# Mutating a minibinder against a Pseudomonas DUF3509 protein

The target is a DUF3509 domain-containing protein from Pseudomonas, and the sequence shown may be just one domain of it.

Target sequence: MSTPLSLDAAEKLVVRAFVPLGCVTSANPDGKSFGFSVLNAQGEQVFALAEVTSAQYGNPMALKCLIEEARQEVIQKGETLNAWEMPFITDPDALPPPAVN

The site combines a helix, an exposed strand and nearby loops. The binder is a 90-residue miniprotein, and each round mutates the running best, initially the starting design.

Starting design: MRKLYVEVDVRDGDNTFYLYRQIDSFTQMLIAAVRAYDLASESFDDDDGPRVEIRLEDEDGRTIYESGPFEFNEEAFLAVLEEAARKLEQ

Folding the sequences together gives this model.
Amino acid sequence: MSTPLSLDAAEKLVVRAFVPLGCVTSANPDGKSFGFSVLNAQGEQVFALAEVTSAQYGNPMALKCLIEEARQEVIQKGETLNAWEMPFITDPDALPPPAVN
Amino acid sequence: MRKLYVEVDVRDGDNTFYLYRQIDSFTQMLIAAVRAYDLASESFDDDDGPRVEIRLEDEDGRTIYESGPFEFNEEAFLAVLEEAARKLEQ
């Protein structure tokens, strides 16, 4: 049994996923979801998602897919992003299952 | 001059706001910080309740400046930015 990602942990992962562009995350008033937006060098929004639910972020693989899809939309708008990969999530000290990617 | 990263965290209980981006100049740090303040103001309006932290990281992820928590108000925000700018000059 793995522990689902908390709201705070998921926000911290997402906010770093769009470097060198800026990213903003903020908890929604329901206390269970968050929104995020990606900002260009001028601070203008180039992508936003108003609600990432606990079902979407609590499962690390679901969050990975969500982030990768958002990154592709940003790239399709002509932006350049640094390489990113999902960190090991179950336990940094444990050996993760072999990755196929 | 070198590539750095700035993070701005605003928190009041479960109400959270984080901004993170790469910067390579004081101007870019200022743009990021002002944008963070403007955006956070949509969700945080009392400067006595929310706490802010500002952190600078080098390209290896090492913290080179960390403000610690301070009040969410314009005067405190600008004072911390001036301190961070001095750290960038070394």

Every structure and outcome here is a computed prediction, and none has been checked by experiment.

At the start, the binder's second strand pairs with the target's strand through backbone hydrogen bonds to C23, T25 and A27. Binder E7, D9, R11 and E57 form salt bridges with D8, K12 and R16 on the target helix.

## Round 1: What do D14M and L39E do together?

Binder D14, in a loop, grazes target A27, while binder L39, in the first helix, brushes the target's V24 and L39. D14M/L39E is predicted to be neutral, and the starting design stays.

M14 rests against target G31, and E39 keeps a faint touch on V24. Binder Q22 loses target P20, and binder R35 loses its hydrogen bond to the backbone of target G43. Gains and losses may cancel.

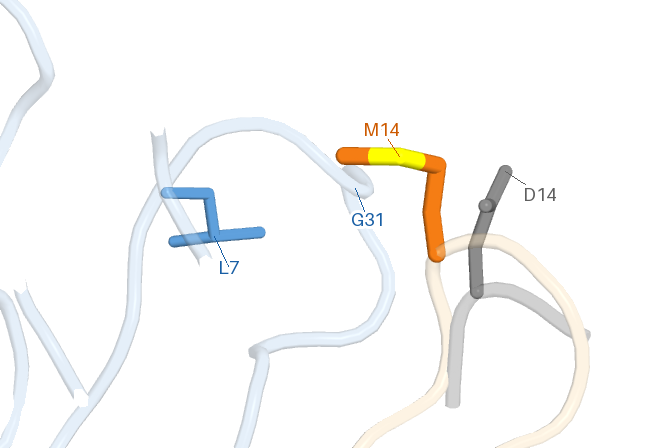
D14M near target L7 and G31, with the old side chain gray, the new one orange and target residues blue. Dashes in these pictures mark polar contacts in a single prediction; the text follows the consensus of the predictions, so the two can differ.

## Round 2: How does phenylalanine fare at position 39?

L39F enlarges the binder leucine that lightly meets target V24 and L39. It scores below the running best.

F39 only skims target L39 and no longer reaches V24, although binder Y18 gains target V15. The rigid ring may fit this margin of the interface less easily than leucine.

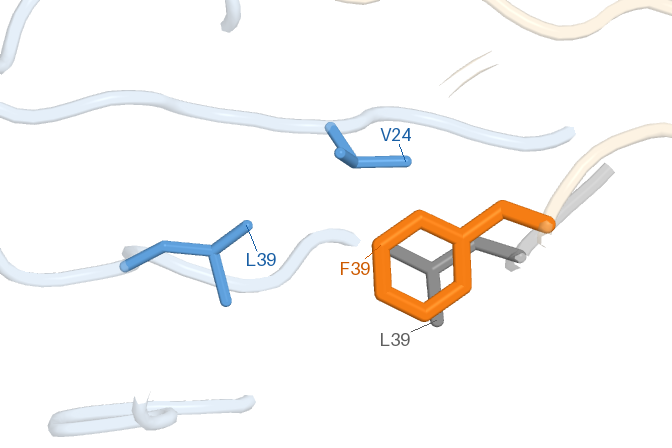
Binder L39F with target V24 and L39.

## Round 3: What comes of L19F with S43H?

Binder L19, on the pairing strand, lies against target V24, and S43, in the first helix, has no lasting target contact. L19F/S43H is predicted to be beneficial and becomes the running best.

F19 keeps the V24 contact, and H43 just reaches target S26. A broader ring may cover the hydrophobic valine better, and histidine extends farther than serine, but the credit cannot be divided between them.

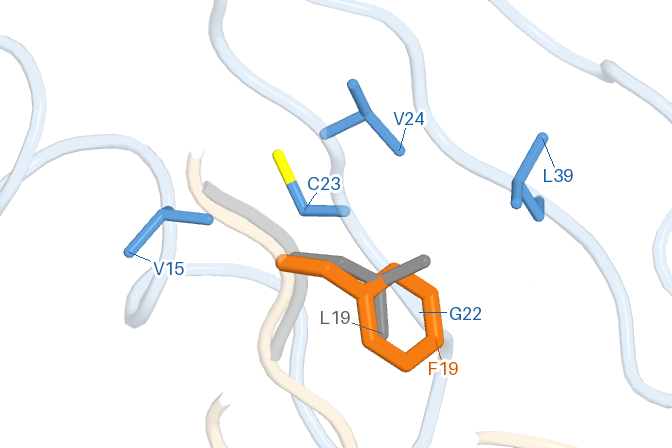
L19F amid target V15, G22, C23, V24 and L39.

## Round 4: What if both strand tyrosines get smaller?

Y18S/Y20L replaces two binder residues facing the target helix. Y18 hydrogen-bonds to target D8 and lies along D8, E11 and K12, while Y20 covers V15, R16 and V19. The pair scores far below the running best.

Both positions keep their backbone hydrogen bonds, but the S18 side chain meets only V15, and L20 only V15 and R16. Lost coverage of the helix is a plausible cause, though this round cannot apportion it.

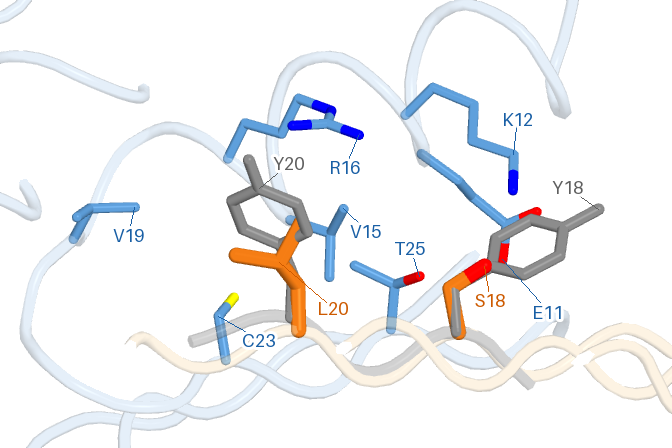
Y18S/Y20L with target E11, K12, V15, R16, V19, C23 and T25.

## Round 5: What does a negative charge do at position 22?

Q22E swaps an amide for a carboxylate where the binder's pairing strand meets target P20. The mutation is predicted to be neutral and is not kept.

E22, nearly the same shape as glutamine, still rests on P20. Binder Y18 gains target V15 and binder H43 settles against target S26, while binder E7 loses its salt bridge to K12. These shifts may balance out.

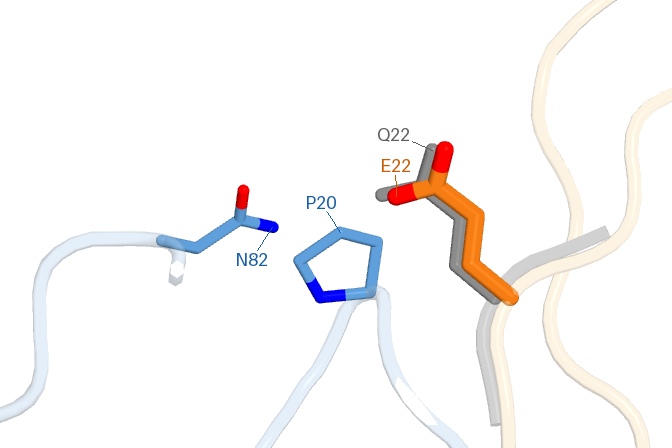
Q22E beside target P20 and N82.

## Round 6: How does a ring compare with arginine at position 21?

Binder R21 lies over target G22, and R21F makes it aromatic and uncharged. The prediction is deleterious.

F21 hardly meets G22. Binder F19 gains target C23 and L39, and H43 sits closer against S26, but binder R35 loses its bond to target G43. Arginine's long, flexible chain may suit the flat glycine surface better than a stiff ring.

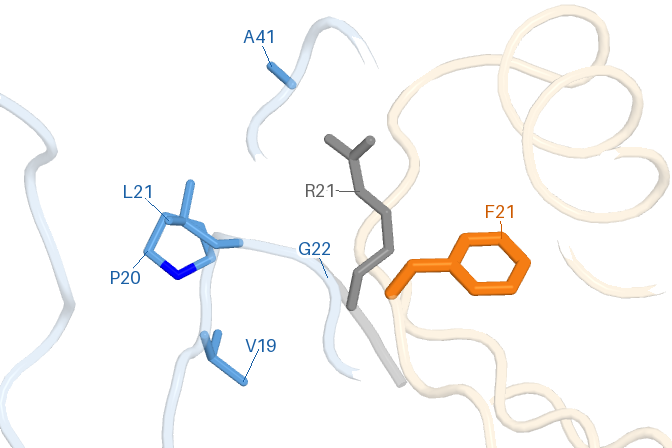
R21F near target V19, P20, L21, G22 and A41.

## Round 7: What happens with isoleucines at 18 and 20?

Y18I/Y20I replaces the binder tyrosines that together span the target helix from D8 to V19. This design scores far below the running best.

The prediction cannot place it reliably on the target, so there are no new contacts to read. Isoleucine generally suits strands, but it lacks tyrosine's reach and hydroxyl, which may matter at either position.

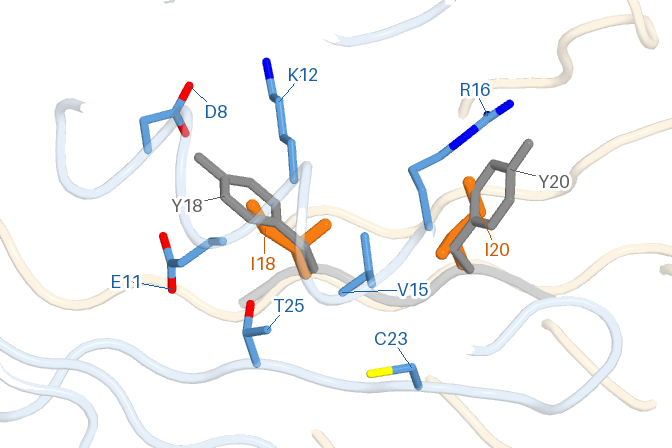
Y18I/Y20I with target D8, E11, K12, V15, R16, C23 and T25.

## Round 8: What does Y20L do alone?

Y20L changes only the binder tyrosine covering target V15, R16 and V19. It scores above the running best and is carried forward.

L20 gives up V19 but keeps V15, R16 and the backbone bond to C23. Leucine may fit more snugly between the valine and arginine's aliphatic stem. Since Y20L helps alone, the large drop in round 4 probably comes from Y18S.

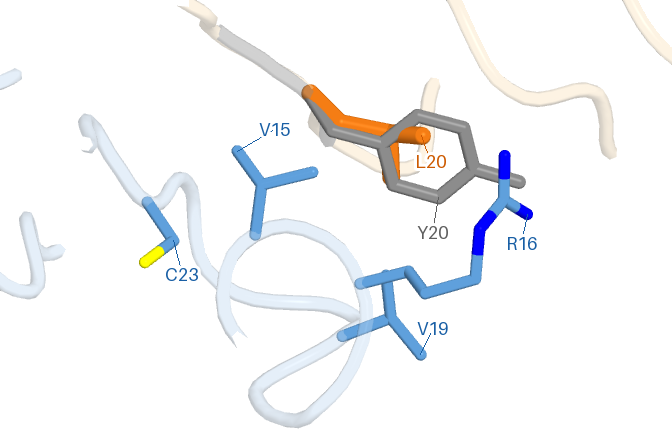
Y20L with target V15, R16, V19 and C23.

## Round 9: How does tyrosine fare at position 16?

Binder T16 hydrogen-bonds to target E11 and pairs with the backbone of A27. T16Y is predicted to be deleterious.

Y16 keeps the backbone pairing and leans on target D8, but the E11 bond is gone. Threonine probably holds its hydroxyl at a suitable distance from that carboxylate, whereas tyrosine overshoots.

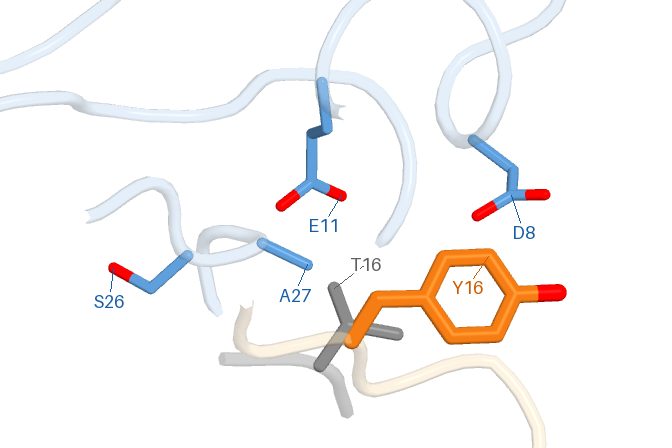
T16Y near target D8, E11, S26 and A27.

## Round 10: What does Q22E do alongside L20?

In the current running best, binder Q22 touches target P20 and also hydrogen-bonds to N82. Here Q22E scores below it.

E22 keeps both contacts and adds target V19, and binder Y18 gains V15, so the contacts do not explain the drop. A charge may be costly in this setting, given that the same mutation is neutral in round 5.

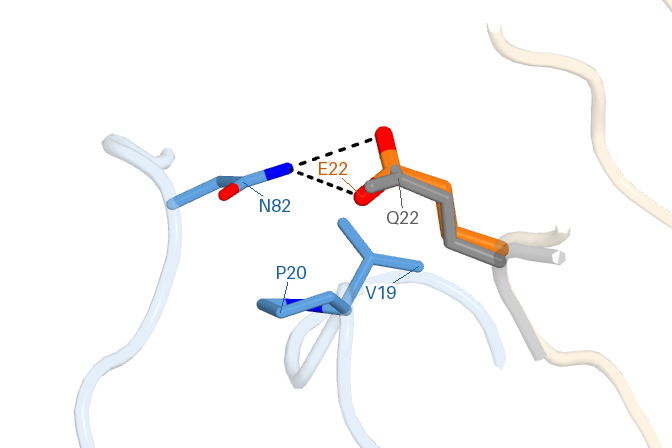
Q22E beside target V19, P20 and N82.

## Round 11: What comes of L39F with S41V?

L39F/S41V alters the binder's first helix, where L39 grazes target V24 and L39, and S41 makes no consistent target contact. The combination is predicted to be deleterious.

F39 now presses against target L39 but misses V24, V41 stays off the target, and binder F19 gains G22. Round 2 makes L39F the likelier cause, though S41V may contribute.

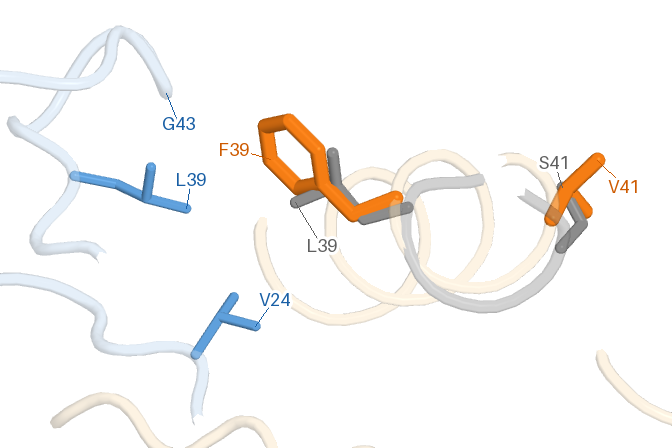
Binder L39F/S41V with target V24, L39 and G43.

## Round 12: How do L20M and Q22L fare together?

Binder L20 nestles against target V15 and R16, while Q22 meets P20 and bonds to N82. L20M/Q22L scores far below the running best.

M20 retains R16 and the backbone pairing but loses V15. L22 still touches P20, yet its side chain cannot hydrogen-bond to N82. Either the hydrophobic loss or the polar one could be responsible, or both.

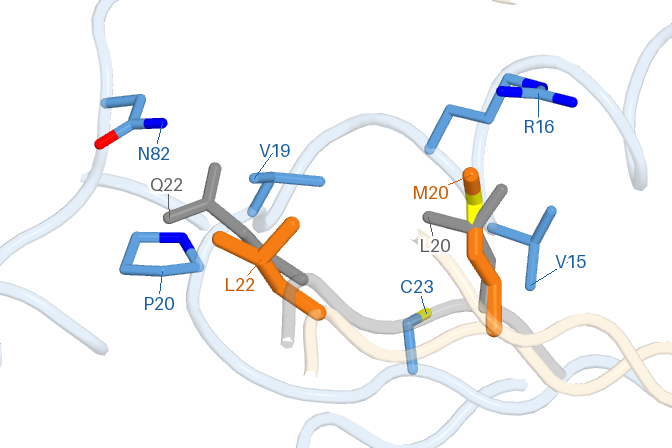
L20M/Q22L with target V15, R16, V19, P20, C23 and N82.

## Round 13: What does L39F do alone in this background?

Binder L39 still makes only glancing contact with target V24 and L39. L39F scores below the running best.

F39 sits against target L39 and leaves V24, as in round 11. The fuller contact brings no predicted benefit, which suggests that the ring's bulk is awkward here even without S41V.

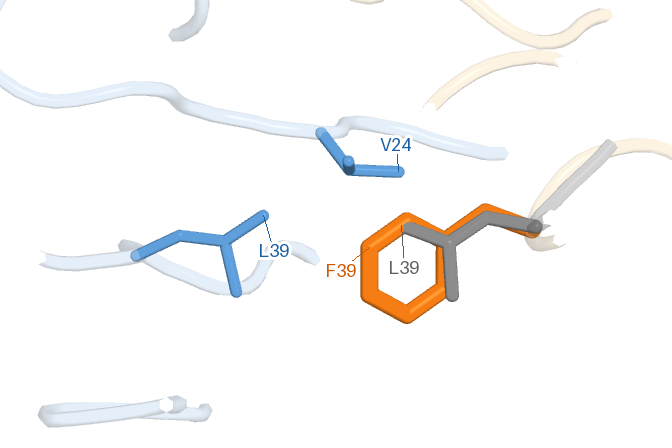
Binder L39F beside target V24 and L39.

## Round 14: What follows from R21Q with L81I?

R21Q/L81I changes the binder arginine over target G22 and a second-helix leucine with no persistent target contact. It is predicted to be strongly deleterious.

Q21 still meets G22, and I81 remains off the target. Binder R35 trades its hydrogen bond for simple contact with target L39 and G43, and Y18 gains V15. These changes hardly explain so large a drop. Arginine's length or charge may matter, or I81 may disturb the binder's fold.

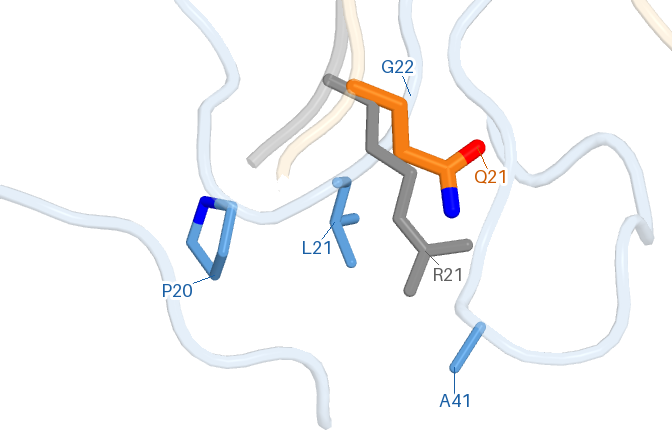
R21Q near target P20, L21, G22 and A41.

## Round 15: What happens with glycine at position 19?

F19G removes the binder side chain that rests on target V24. The result scores far below the running best.

No dependable bound arrangement emerges. Glycine offers no hydrophobic cover, and its flexibility probably also unsettles the middle of the pairing strand.

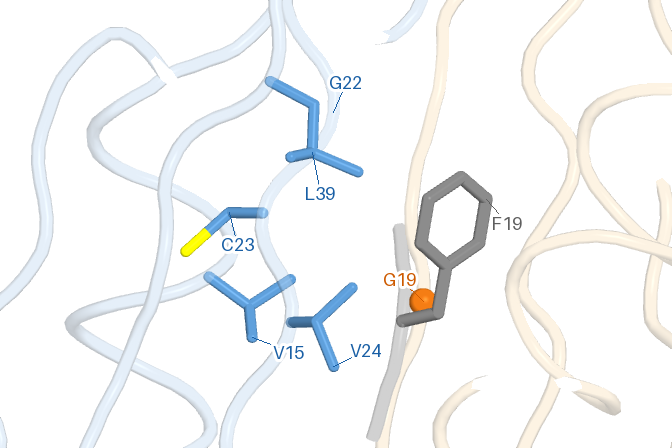
F19G amid target V15, G22, C23, V24 and L39.

## Round 16: How do larger aromatics fare at 18 and 19?

Y18W/F19Y replaces binder Y18, which bonds to target D8 and lines E11 and K12, and binder F19, which covers V24. The predicted effect is strongly deleterious.

W18 touches D8, K12 and V15 but loses E11 and the D8 hydrogen bond. Y19 meets target V24 and L39, bringing a hydroxyl to a hydrophobic patch. Both changes could carry a cost, and neither is tested alone.

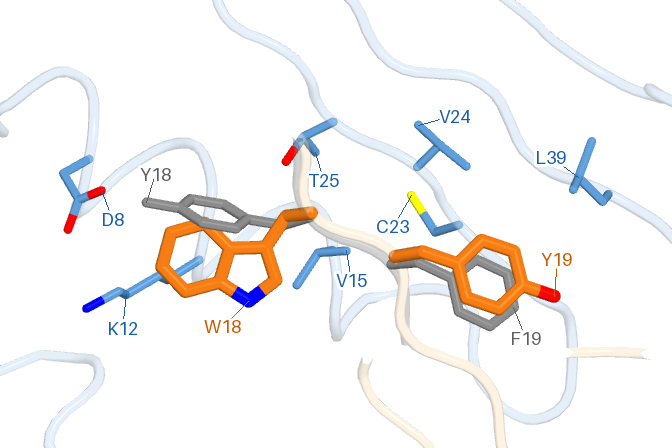
Y18W/F19Y with target D8, K12, V15, C23, V24, T25 and L39.

## Round 17: What happens with alanine at position 19?

F19A trims the binder ring lying on target V24 to a methyl group. It scores below the running best, though less severely than glycine.

A19 makes only faint contact with target V15, C23 and V24. Alanine probably preserves the strand better than glycine while leaving the patch poorly covered.

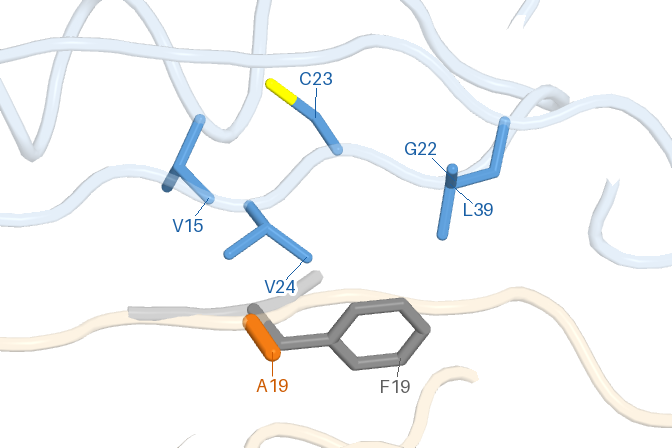
F19A amid target V15, G22, C23, V24 and L39.

## Round 18: What do Q22T and H43Q do together?

Binder Q22 touches target P20 and bonds to N82, and binder H43 rests against S26. Q22T/H43Q is predicted to be deleterious.

T22 keeps P20 but loses N82, while Q43 hydrogen-bonds to S26. Binder K3 replaces Y5 against target V19, and binder Y18 and L39 gain hydrophobic contacts, but the salt bridges from binder E7 to R16 and binder R11 to D8 disappear. The lost polar links may outweigh the gains, with neither mutation singled out.

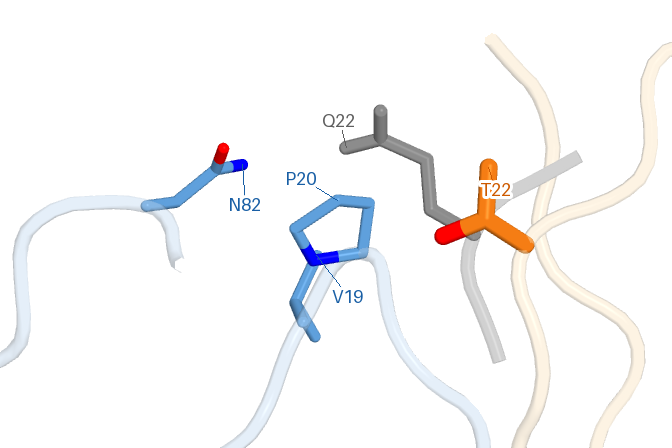
Q22T beside target V19, P20 and N82.

## Which design comes out ahead?

The overall best is the round 8 design, carrying L19F/Y20L/S43H. It scores above the start, and its interface is predicted with confidence.

Final design: MRKLYVEVDVRDGDNTFYFLRQIDSFTQMLIAAVRAYDLASEHFDDDDGPRVEIRLEDEDGRTIYESGPFEFNEEAFLAVLEEAARKLEQ

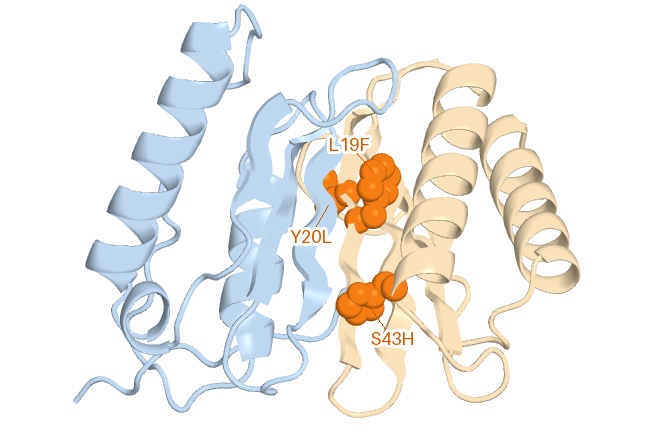
The final complex, with the target pale blue, the binder pale orange and side chains that differ from the start as orange spheres.

## What does this target want from a binder?

The predictions favor a binder strand paired with target C23, T25 and A27, with side chains matched to the surface alongside. Binder position 16 favors threonine, whose short hydroxyl-bearing chain reaches target E11. Position 18 favors tyrosine, which lines the target helix and bonds to D8. Position 19 favors a sizeable hydrophobe over target V24, with phenylalanine in the best design, and position 20 favors leucine against V15 and R16.

Farther along, the predictions favor binder R21 over target G22, and an uncharged Q22 that meets P20 and N82. Binder H43 touches target S26, though its own contribution is unresolved. Salt bridges with target D8, K12 and R16 flank the strand.

The predictions disfavor glycine or alanine at binder position 19, tyrosine at 16, and phenylalanine at 21 or 39. Every design replacing Y18 scores far lower, although each also carries a second mutation. Extra bulk or added contact alone does not make the predicted interface better.